The binder in this lesson covers one face of a small ribosomal protein: a run of neighboring β-strands and the loops at their edges. What does that surface offer? There is an exposed tryptophan, some greasy patches, a histidine, charged side chains of both signs, and loop backbone free to hydrogen-bond. The target is small ribosomal subunit protein uS11 from Prochlorococcus marinus. Every structure and every verdict here comes from computer modelling, not from a laboratory measurement, so whether any of these designs really binds is unknown.

Target, uS11: MAKPTKKTGSKKTKRNVPNGVAHIQSTFNNTIVSIADTAGEVIAWSSAGASGFKGARKGTPFAAQTAAEAAARRALEQGMRQIEVLVRGPGSGRETAIRALQVAGLEITLIRDVTPLPHNGCRRPKRRRV
Starting binder, 90 residues: NHNYTLRERRIIAVSIAVESFSKILDSNMSGEEIKEFMRKQLARMKEYDPGFPKRNEKMLEEMIDKLAEVLPKEVPEEMKKLLKELVRSQ

Predicted structure:
Amino acid sequence: MAKPTKKTGSKKTKRNVPNGVAHIQSTFNNTIVSIADTAGEVIAWSSAGASGFKGARKGTPFAAQTAAEAAARRALEQGMRQIEVLVRGPGSGRETAIRALQVAGLEITLIRDVTPLPHNGCRRPKRRRV
Amino acid sequence: NHNYTLRERRIIAVSIAVESFSKILDSNMSGEEIKEFMRKQLARMKEYDPGFPKRNEKMLEEMIDKLAEVLPKEVPEEMKKLLKELVRSQ
């Protein structure tokens, strides 16, 4: 007879966010993967630490793969298809994280190795000069 | 900040958030140091994208919850609450 469907897994979300930007911050101790839409809303985030890896294992390529897979899965659930990737940091997991995003099903349209973030990048406000 | 487009400002704000949590995960900061650090980083995020903390409030709170679960040094439950209040006040 018919069984009630109690399938596990999350239902697809309704966000329809086809394009985004993935931010990979890879240090010797950890890799963070964050995926945002074009409006600057972060829709998925994961790190090697948040994926259950501890200590020195957080800096491994396998931990970076796991973090990227988790972030990509959440982004795909929201309809994301294409991403640009911004990569920062010297950690061994950066290439692995990029490949994991690709393998998970996101189409990478651009990869940029980005410079350090500006700390005081704003000019003086013009509204009160003279 | 007329040297950056709106899109670039949004990207920079996300990058600051990611860098901030990466530093917390990589560091030996005390709970009080983490709170002060986050205050400064939220200000940096707003400098580029004033709406970023409010737009991303839920995601920032999720990241704070994950920090409390995964840091080698336990973030006290009260500190988690204070960090969420800090995010909500932006």

How does the starting binder sit? In the model, its helix 1 lies along the strands, helix 3 covers Trp45 and the loop from Ala39 to Val42, and helix 2 reaches Pro118 and Cys122. This is the first reference. A candidate that does better replaces it, with all its substitutions; otherwise the reference stands.

What if two helix 1 residues change together, Val14 to Lys and Ile16 to Leu? The pair is strongly disfavored by the calculation. In the reference, Val14 nestles against the target's His23, Ala36 and Val42, while Ile16 rests on Leu117. The candidate has no reliably modelled placement, so its new contacts can't be read. Putting a charge where valine met a largely nonpolar patch is a likely problem.

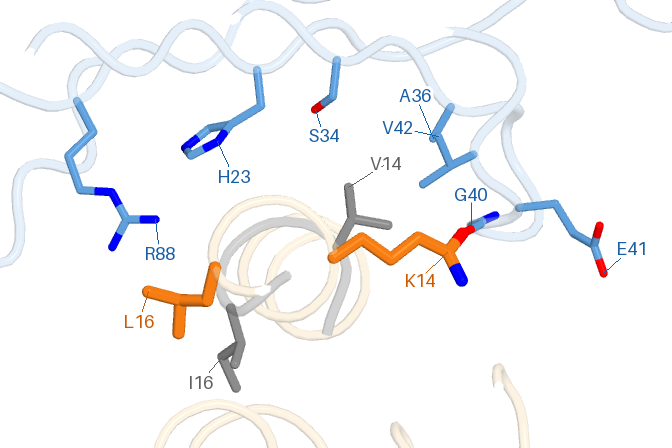
Val14 to Lys and Ile16 to Leu, with old side chains gray, new ones orange, and the target's His23, Ala36, Val42 and Arg88 among the residues in blue. The close-ups each come from a single predicted structure, whose polar contacts are dashed; the text follows the consensus of the predictions, so the two can differ.

Can helix 2 take Tyr48 to Lys while helix 3 takes Lys66 to Ile? Predicted affinity decreases sharply. Tyr48 sits against the target's Pro118, and Lys66 lies along Trp45 and Ala50. Again the model gives no trustworthy pose. Losing an aromatic ring beside proline may hurt, but the two changes can't be separated.

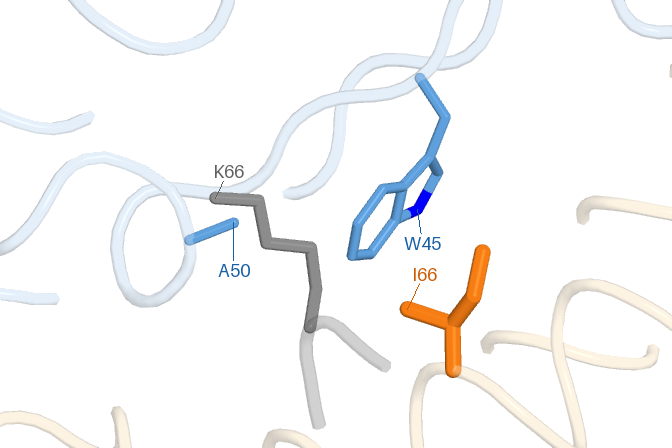
Lys66 to Ile, laid onto the earlier design's pose, near the target's Trp45 and Ala50.

Now consider Glu47 to Ile on helix 2 with Arg55 to Ser on helix 3. The candidate is predicted to bind much more weakly. Glu47 touches the target's Cys122 and Arg55 lies against Glu41; neither replacement can be placed with confidence. Serine is short and uncharged, so it probably can't stand in for arginine beside an acidic residue.

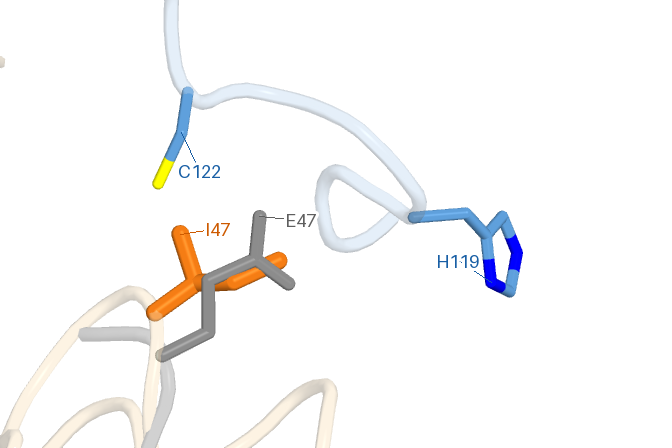
Glu47 to Ile, laid onto the earlier design's pose, near the target's His119 and Cys122.

What about Ser15 to Asn and Glu19 to Gly, both on helix 1? Together they are computed to be highly unfavorable. Ser15 hydrogen-bonds to the target's His23; Asn15 rests on Arg88 instead. Glu19 leans on Leu117, but Gly19 only grazes Arg88, and Ile16 loses Leu117 too. Met59 does gain Trp45. Glycine, having no side chain, plausibly leaves a gap.

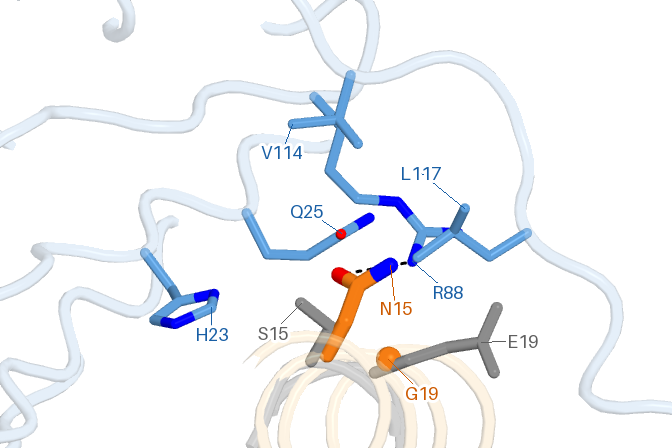
Ser15 to Asn and Glu19 to Gly, with the target's His23, Gln25, Arg88, Val114 and Leu117.

Would more aromatic surface help: Asn1 to Tyr at the flexible start, and Met63 to Tyr on helix 3? Predicted binding is reduced. Residue 1 makes only fleeting contact with the target's Gly121 and Cys122 either way, and residue 63 stays on Trp45. Elsewhere there are gains: Glu19 forms a salt bridge with Arg88, Arg55 hydrogen-bonds to Ala39's backbone, and Met59 reaches Trp45. These contacts don't explain the loss.

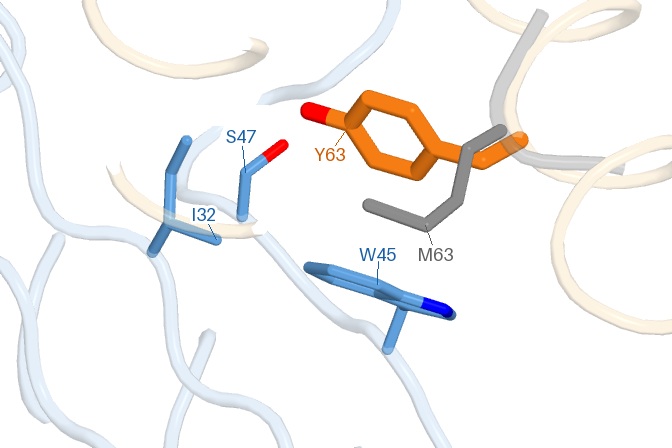
Met63 to Tyr, near the target's Ile32, Trp45 and Ser47.

Suppose Arg10 to Glu on helix 1 is joined by Tyr48 to Phe on helix 2. The calculation disfavors this candidate heavily. Arg10 hydrogen-bonds to the backbone of the target's Ala39 and lies over Ala39 and Gly40, while Tyr48 covers Pro118. No dependable pose emerges for the pair. Reversing the charge at position 10 is the more drastic change, and perhaps the costlier one.

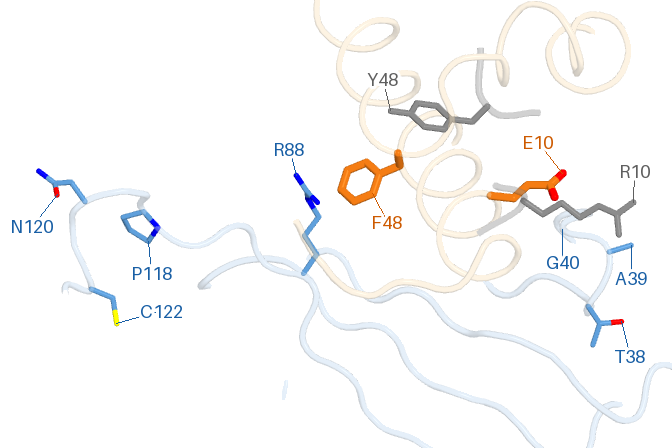
Arg10 to Glu and Tyr48 to Phe, with the target's Ala39, Gly40 and Pro118 among the residues drawn.

Does helix 3 accept Arg55 to Phe together with Glu62 to Asp? Predicted affinity falls steeply. Arg55 rests against the target's Glu41, whereas Glu62 has no lasting contact to lose. The candidate's own placement is too uncertain to interpret. Phenylalanine has no charge to offer Glu41, which may be part of the trouble.

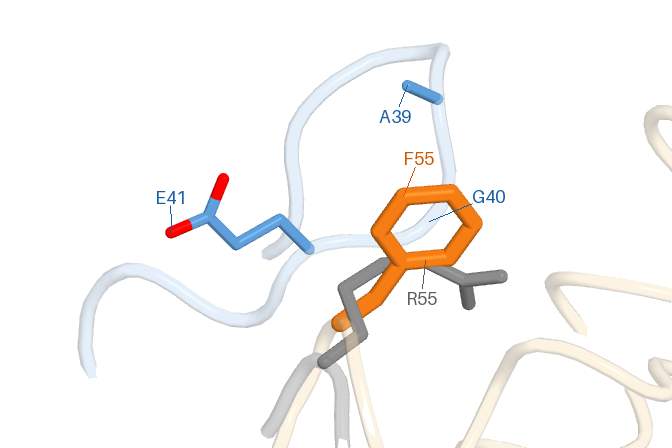
Arg55 to Phe, near the target's Ala39, Gly40 and Glu41.

How do two phenylalanines fare, Ile11 to Phe on helix 1 and Met63 to Phe on helix 3? The candidate is predicted to bind more weakly. Ile11 covers the target's Val21; Phe11 turns to His23 and Leu86. Phe63 keeps Trp45, Met59 joins it there, and Arg55 touches Gly40, but Ile16 lets go of Leu117. The bulkier ring at position 11 may disturb the fit of helix 1.

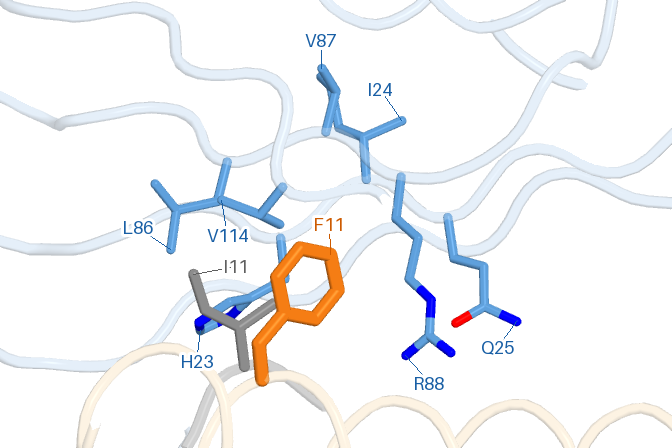
Ile11 to Phe, with the old binder laid onto the new pose, near the target's His23, Leu86 and Arg88, among others.

And a smaller side chain there, Ile11 to Val, with Tyr48 to Asn on helix 2? This is computed to be much less favorable. Val11 also meets the target's His23 and Leu86 rather than Val21. Asn48 has no steady partner where Tyr48 had Pro118, and Ile16 loses Leu117. Glu19 gains a salt bridge with Arg88 and Asp26 touches Asn29. Small, polar asparagine is probably a poor substitute for a ring against proline.

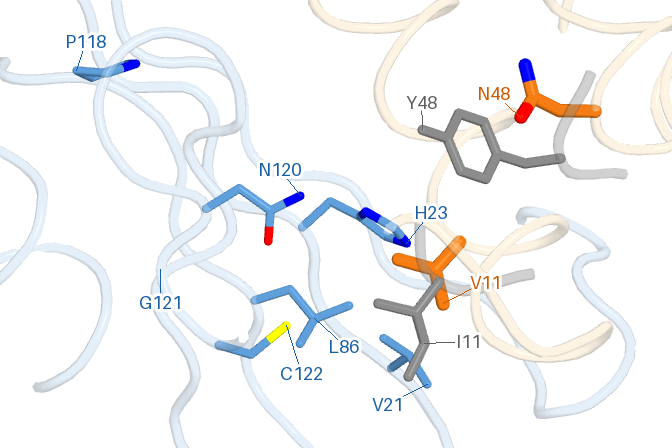
Ile11 to Val and Tyr48 to Asn, with the target's Val21, His23, Leu86 and Pro118 among the residues drawn.

What follows from trimming helix 1 twice, Val14 to Ala and Glu19 to Asp? Predicted binding is greatly reduced. Ala14 just brushes the target's Ser34 and Val42, and Asp19 moves from Leu117 to Gln25 and Ile32. The whole binder shifts. Glu8 gains a salt bridge with Arg112, Ser15 meets His23 and Val18 meets Trp45, but Ile16 leaves Leu117, and the hydrogen bonds from Asp26 to Thr27 and from Asn56 to Gly40's backbone disappear. Alanine likely fills too little space.

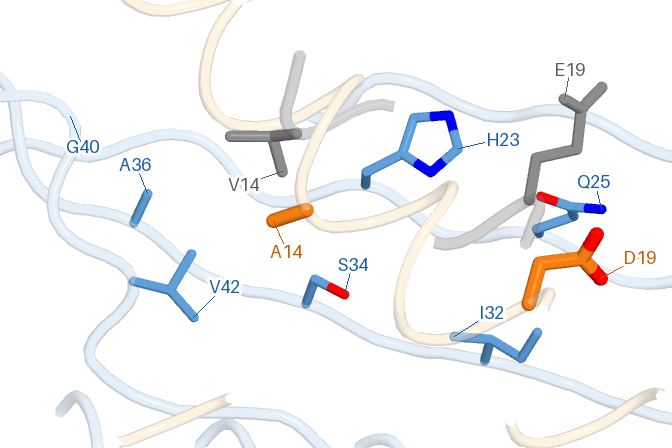
Val14 to Ala and Glu19 to Asp, with the target's His23, Gln25, Ile32 and Val42 among the residues drawn.

Is a conservative swap safer: Arg55 to Lys on helix 3, with Arg44 to Leu on helix 2? The candidate is strongly disfavored by the calculation. Residue 44 has only light contact with the target's Leu117 before and after, but Lys55 loses Glu41 altogether. The binder shifts again: Val14 leaves His23, Ile16 leaves Leu117, and Asp26 loses its bond to Thr27. Arg7 reaches Val21, and Glu8 pairs with Arg112 but lies near like-charged Glu84. Positive charge alone seems not to suffice at position 55.

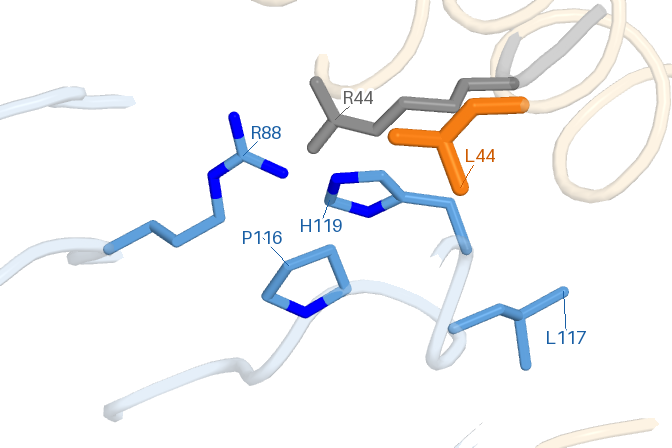
Arg44 to Leu, with the old binder laid onto the new pose, near the target's Arg88, Pro116, Leu117 and His119.

Now Phe21 to Leu on helix 1 with Lys66 to Phe on helix 3: which way does it go? This pair is favored by the calculation, and both substitutions enter the reference. Phe21 only skims the target's Ile32, whereas Leu21 sits firmly on Ile32 and Trp45. Phe66 keeps Trp45 and Ala50 and adds Gly49. Arg10 also gains a hydrogen bond to Thr38's backbone. A nonpolar ring probably suits the neighborhood of Trp45, though the credit is shared.

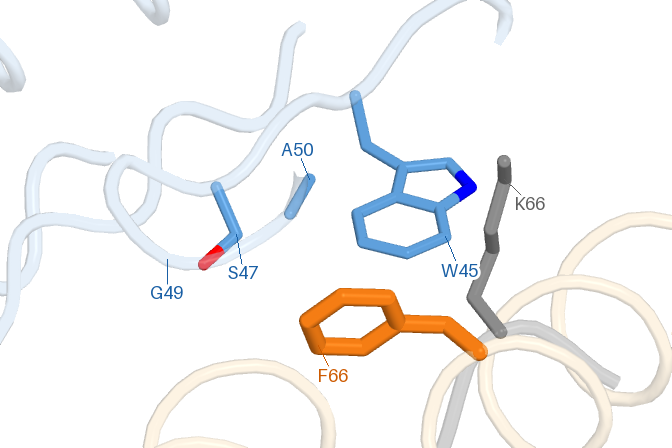
Lys66 to Phe, near the target's Trp45, Ser47, Gly49 and Ala50.

Against this new reference, do Asn1 to Tyr and Gln41 to Glu, on helix 2, matter at all? They do: predicted affinity decreases. Yet neither position has a steady target contact before or after, so the interface offers no explanation.

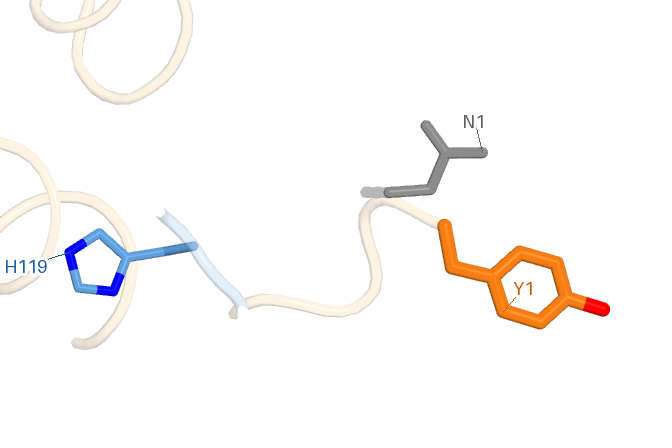
Asn1 to Tyr, near the target's His119.

What of Leu25 to Met on helix 1, alongside Arg55 to Lys on helix 3? The candidate is predicted to bind far more weakly. Leu25 lightly touches the target's Asn30 and Ile32; Arg55 hydrogen-bonds to Ala39's backbone and lies on Glu41. With no confident placement for the candidate, the contacts can't say which change matters more.

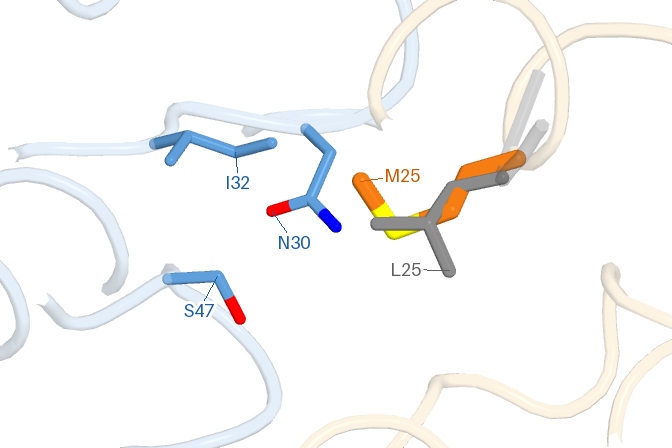
Leu25 to Met, near the target's Asn30, Ile32 and Ser47.

Could helix 1 gain from Ser15 to Glu and Ser22 to Met? The candidate is predicted to bind more tightly, and both substitutions join Leu21 and Phe66 in the reference. Ser15 has one hydrogen bond, to the target's His23. Glu15 keeps it, adds hydrogen bonds to Gln25 and a salt bridge with Arg88, and touches Leu117. Met22 extends Ser22's contact with Gln25 to Ser26, Thr27, Asn30, Thr31 and Ile32. Glu19's backbone now bonds to Gln25 as well, though Ile11 leaves Val21. Opposite charges at Glu15 and Arg88 plausibly help, as may methionine's greater reach.

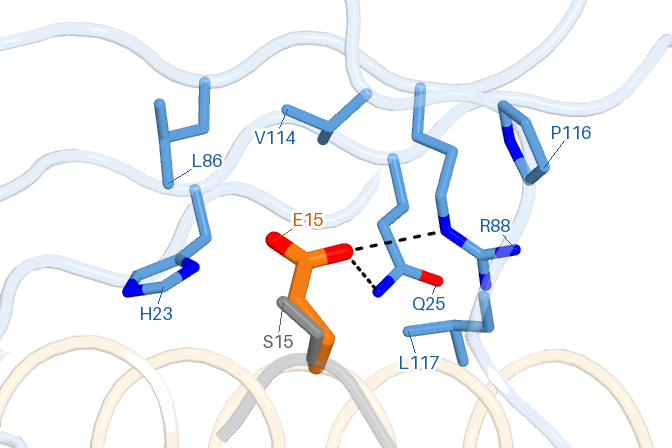
Ser15 to Glu, with the target's His23, Gln25, Arg88 and Leu117 among the residues drawn.

With that reference in place, what do Glu19 to Pro and Leu25 to Ala do to helix 1? They are computed to be severely unfavorable. Glu19 has a salt bridge with the target's Arg88, contact with Leu117 and a backbone bond to Gln25; Pro19 merely rests on Gln25. Ala25 loses even Leu25's light contacts. The pose shifts, costing Ile12 its hold on Pro118, Glu15 on Leu117 and Leu21 on Ile32. Proline generally fits poorly within a helix, a likely contributor.

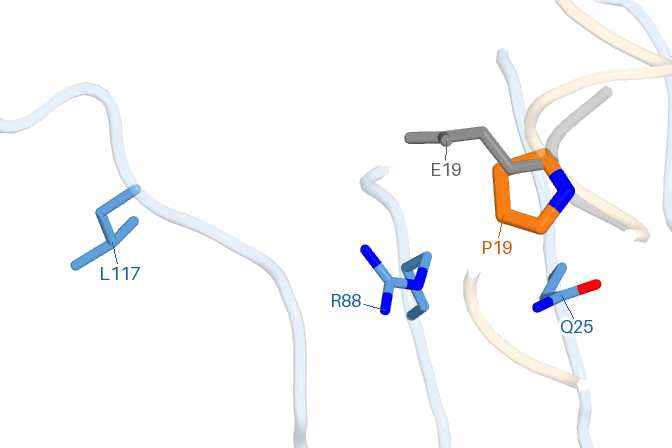
Glu19 to Pro, near the target's Gln25, Arg88 and Leu117.

Can polar side chains serve at two greasy contacts, Val14 to Asn on helix 1 and Phe66 to Gln on helix 3? Predicted binding is markedly reduced. Asn14 keeps the target's His23 but loses Val42; Gln66 keeps Trp45 but loses Ser47. Val70 gains Gly49, while Tyr4 and Ile12 lose Pro118 and Glu15 loses its backbone bond to Gln25. Polar groups probably repay less against these largely nonpolar neighbors.

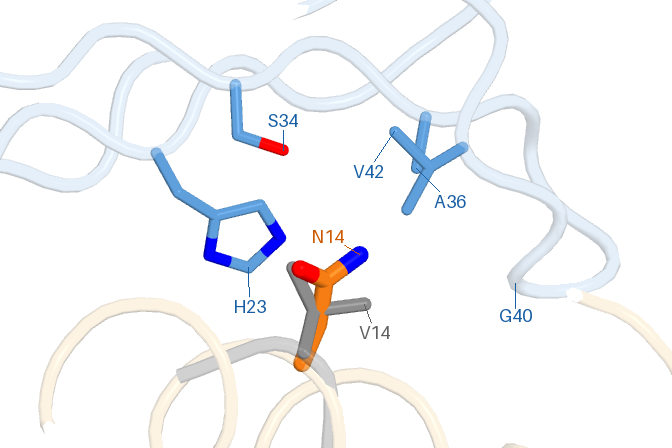
Val14 to Asn, with the target's His23, Ala36 and Val42 among the residues drawn.

And if helix 1 takes Val18 to Tyr and Leu25 to His? The calculation weighs heavily against it. Val18 fits against the target's Gln25 and Ile32, and Leu25 lightly touches Asn30, Ile32 and Ser47. The candidate yields no pose worth reading. Tyrosine is much larger than valine, so crowding is a reasonable suspicion, not a demonstrated cause.

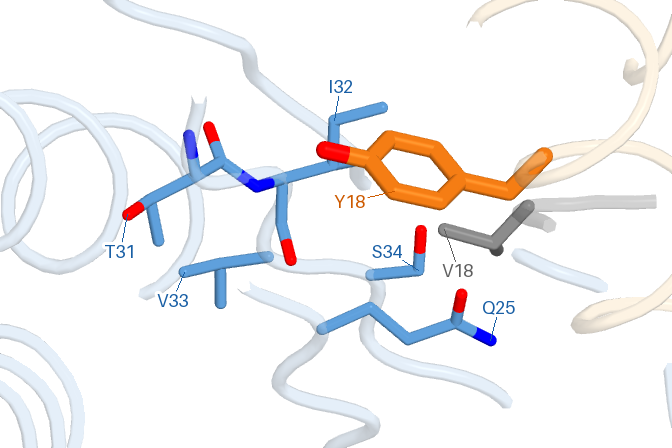
Val18 to Tyr, laid onto the earlier design's pose, with the target's Gln25 and Ile32 among the residues drawn.

Which design stands at the end? It is the starting binder with Ser15 to Glu, Phe21 to Leu, Ser22 to Met and Lys66 to Phe, and it is predicted to bind far more tightly than the start.

Best design: NHNYTLRERRIIAVEIAVESLMKILDSNMSGEEIKEFMRKQLARMKEYDPGFPKRNEKMLEEMIDFLAEVLPKEVPEEMKKLLKELVRSQ

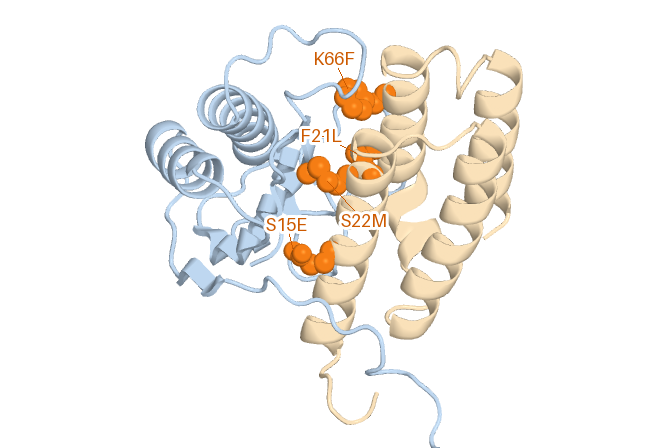
The whole final complex, with the target pale blue, the binder pale orange, and the side chains that differ from the start shown as orange spheres.

So what does this target want from a binder? Along helix 1, the predictions favor a compact nonpolar residue at position 14, facing His23 and Val42: Lys, Ala and Asn all come with large losses. They favor Glu at 15, near His23, Gln25 and Arg88, and Glu kept at 19, where Gly, Asp and Pro all fare badly. Leu21 and Met22 give nonpolar cover over Ile32 and its neighbors, and Ile11, Val18 and Leu25 are best left alone. Arg10 suits the loop backbone at Thr38 and Ala39.

On helix 3, the predictions favor Arg at 55, beside Glu41, since Ser, Phe and Lys all do poorly. Around Trp45 they favor Met63 and Phe66; Ile and Gln at 66 both appear in losing pairs. On helix 2, Tyr48 over Pro118 looks worth keeping.

What should be avoided? Charged or polar groups at position 14, proline within helix 1, and added bulk at 11 or 18. How firm is all this? Every candidate carries two substitutions, so each lesson about a single position remains an inference, strongest where several different replacements point the same way.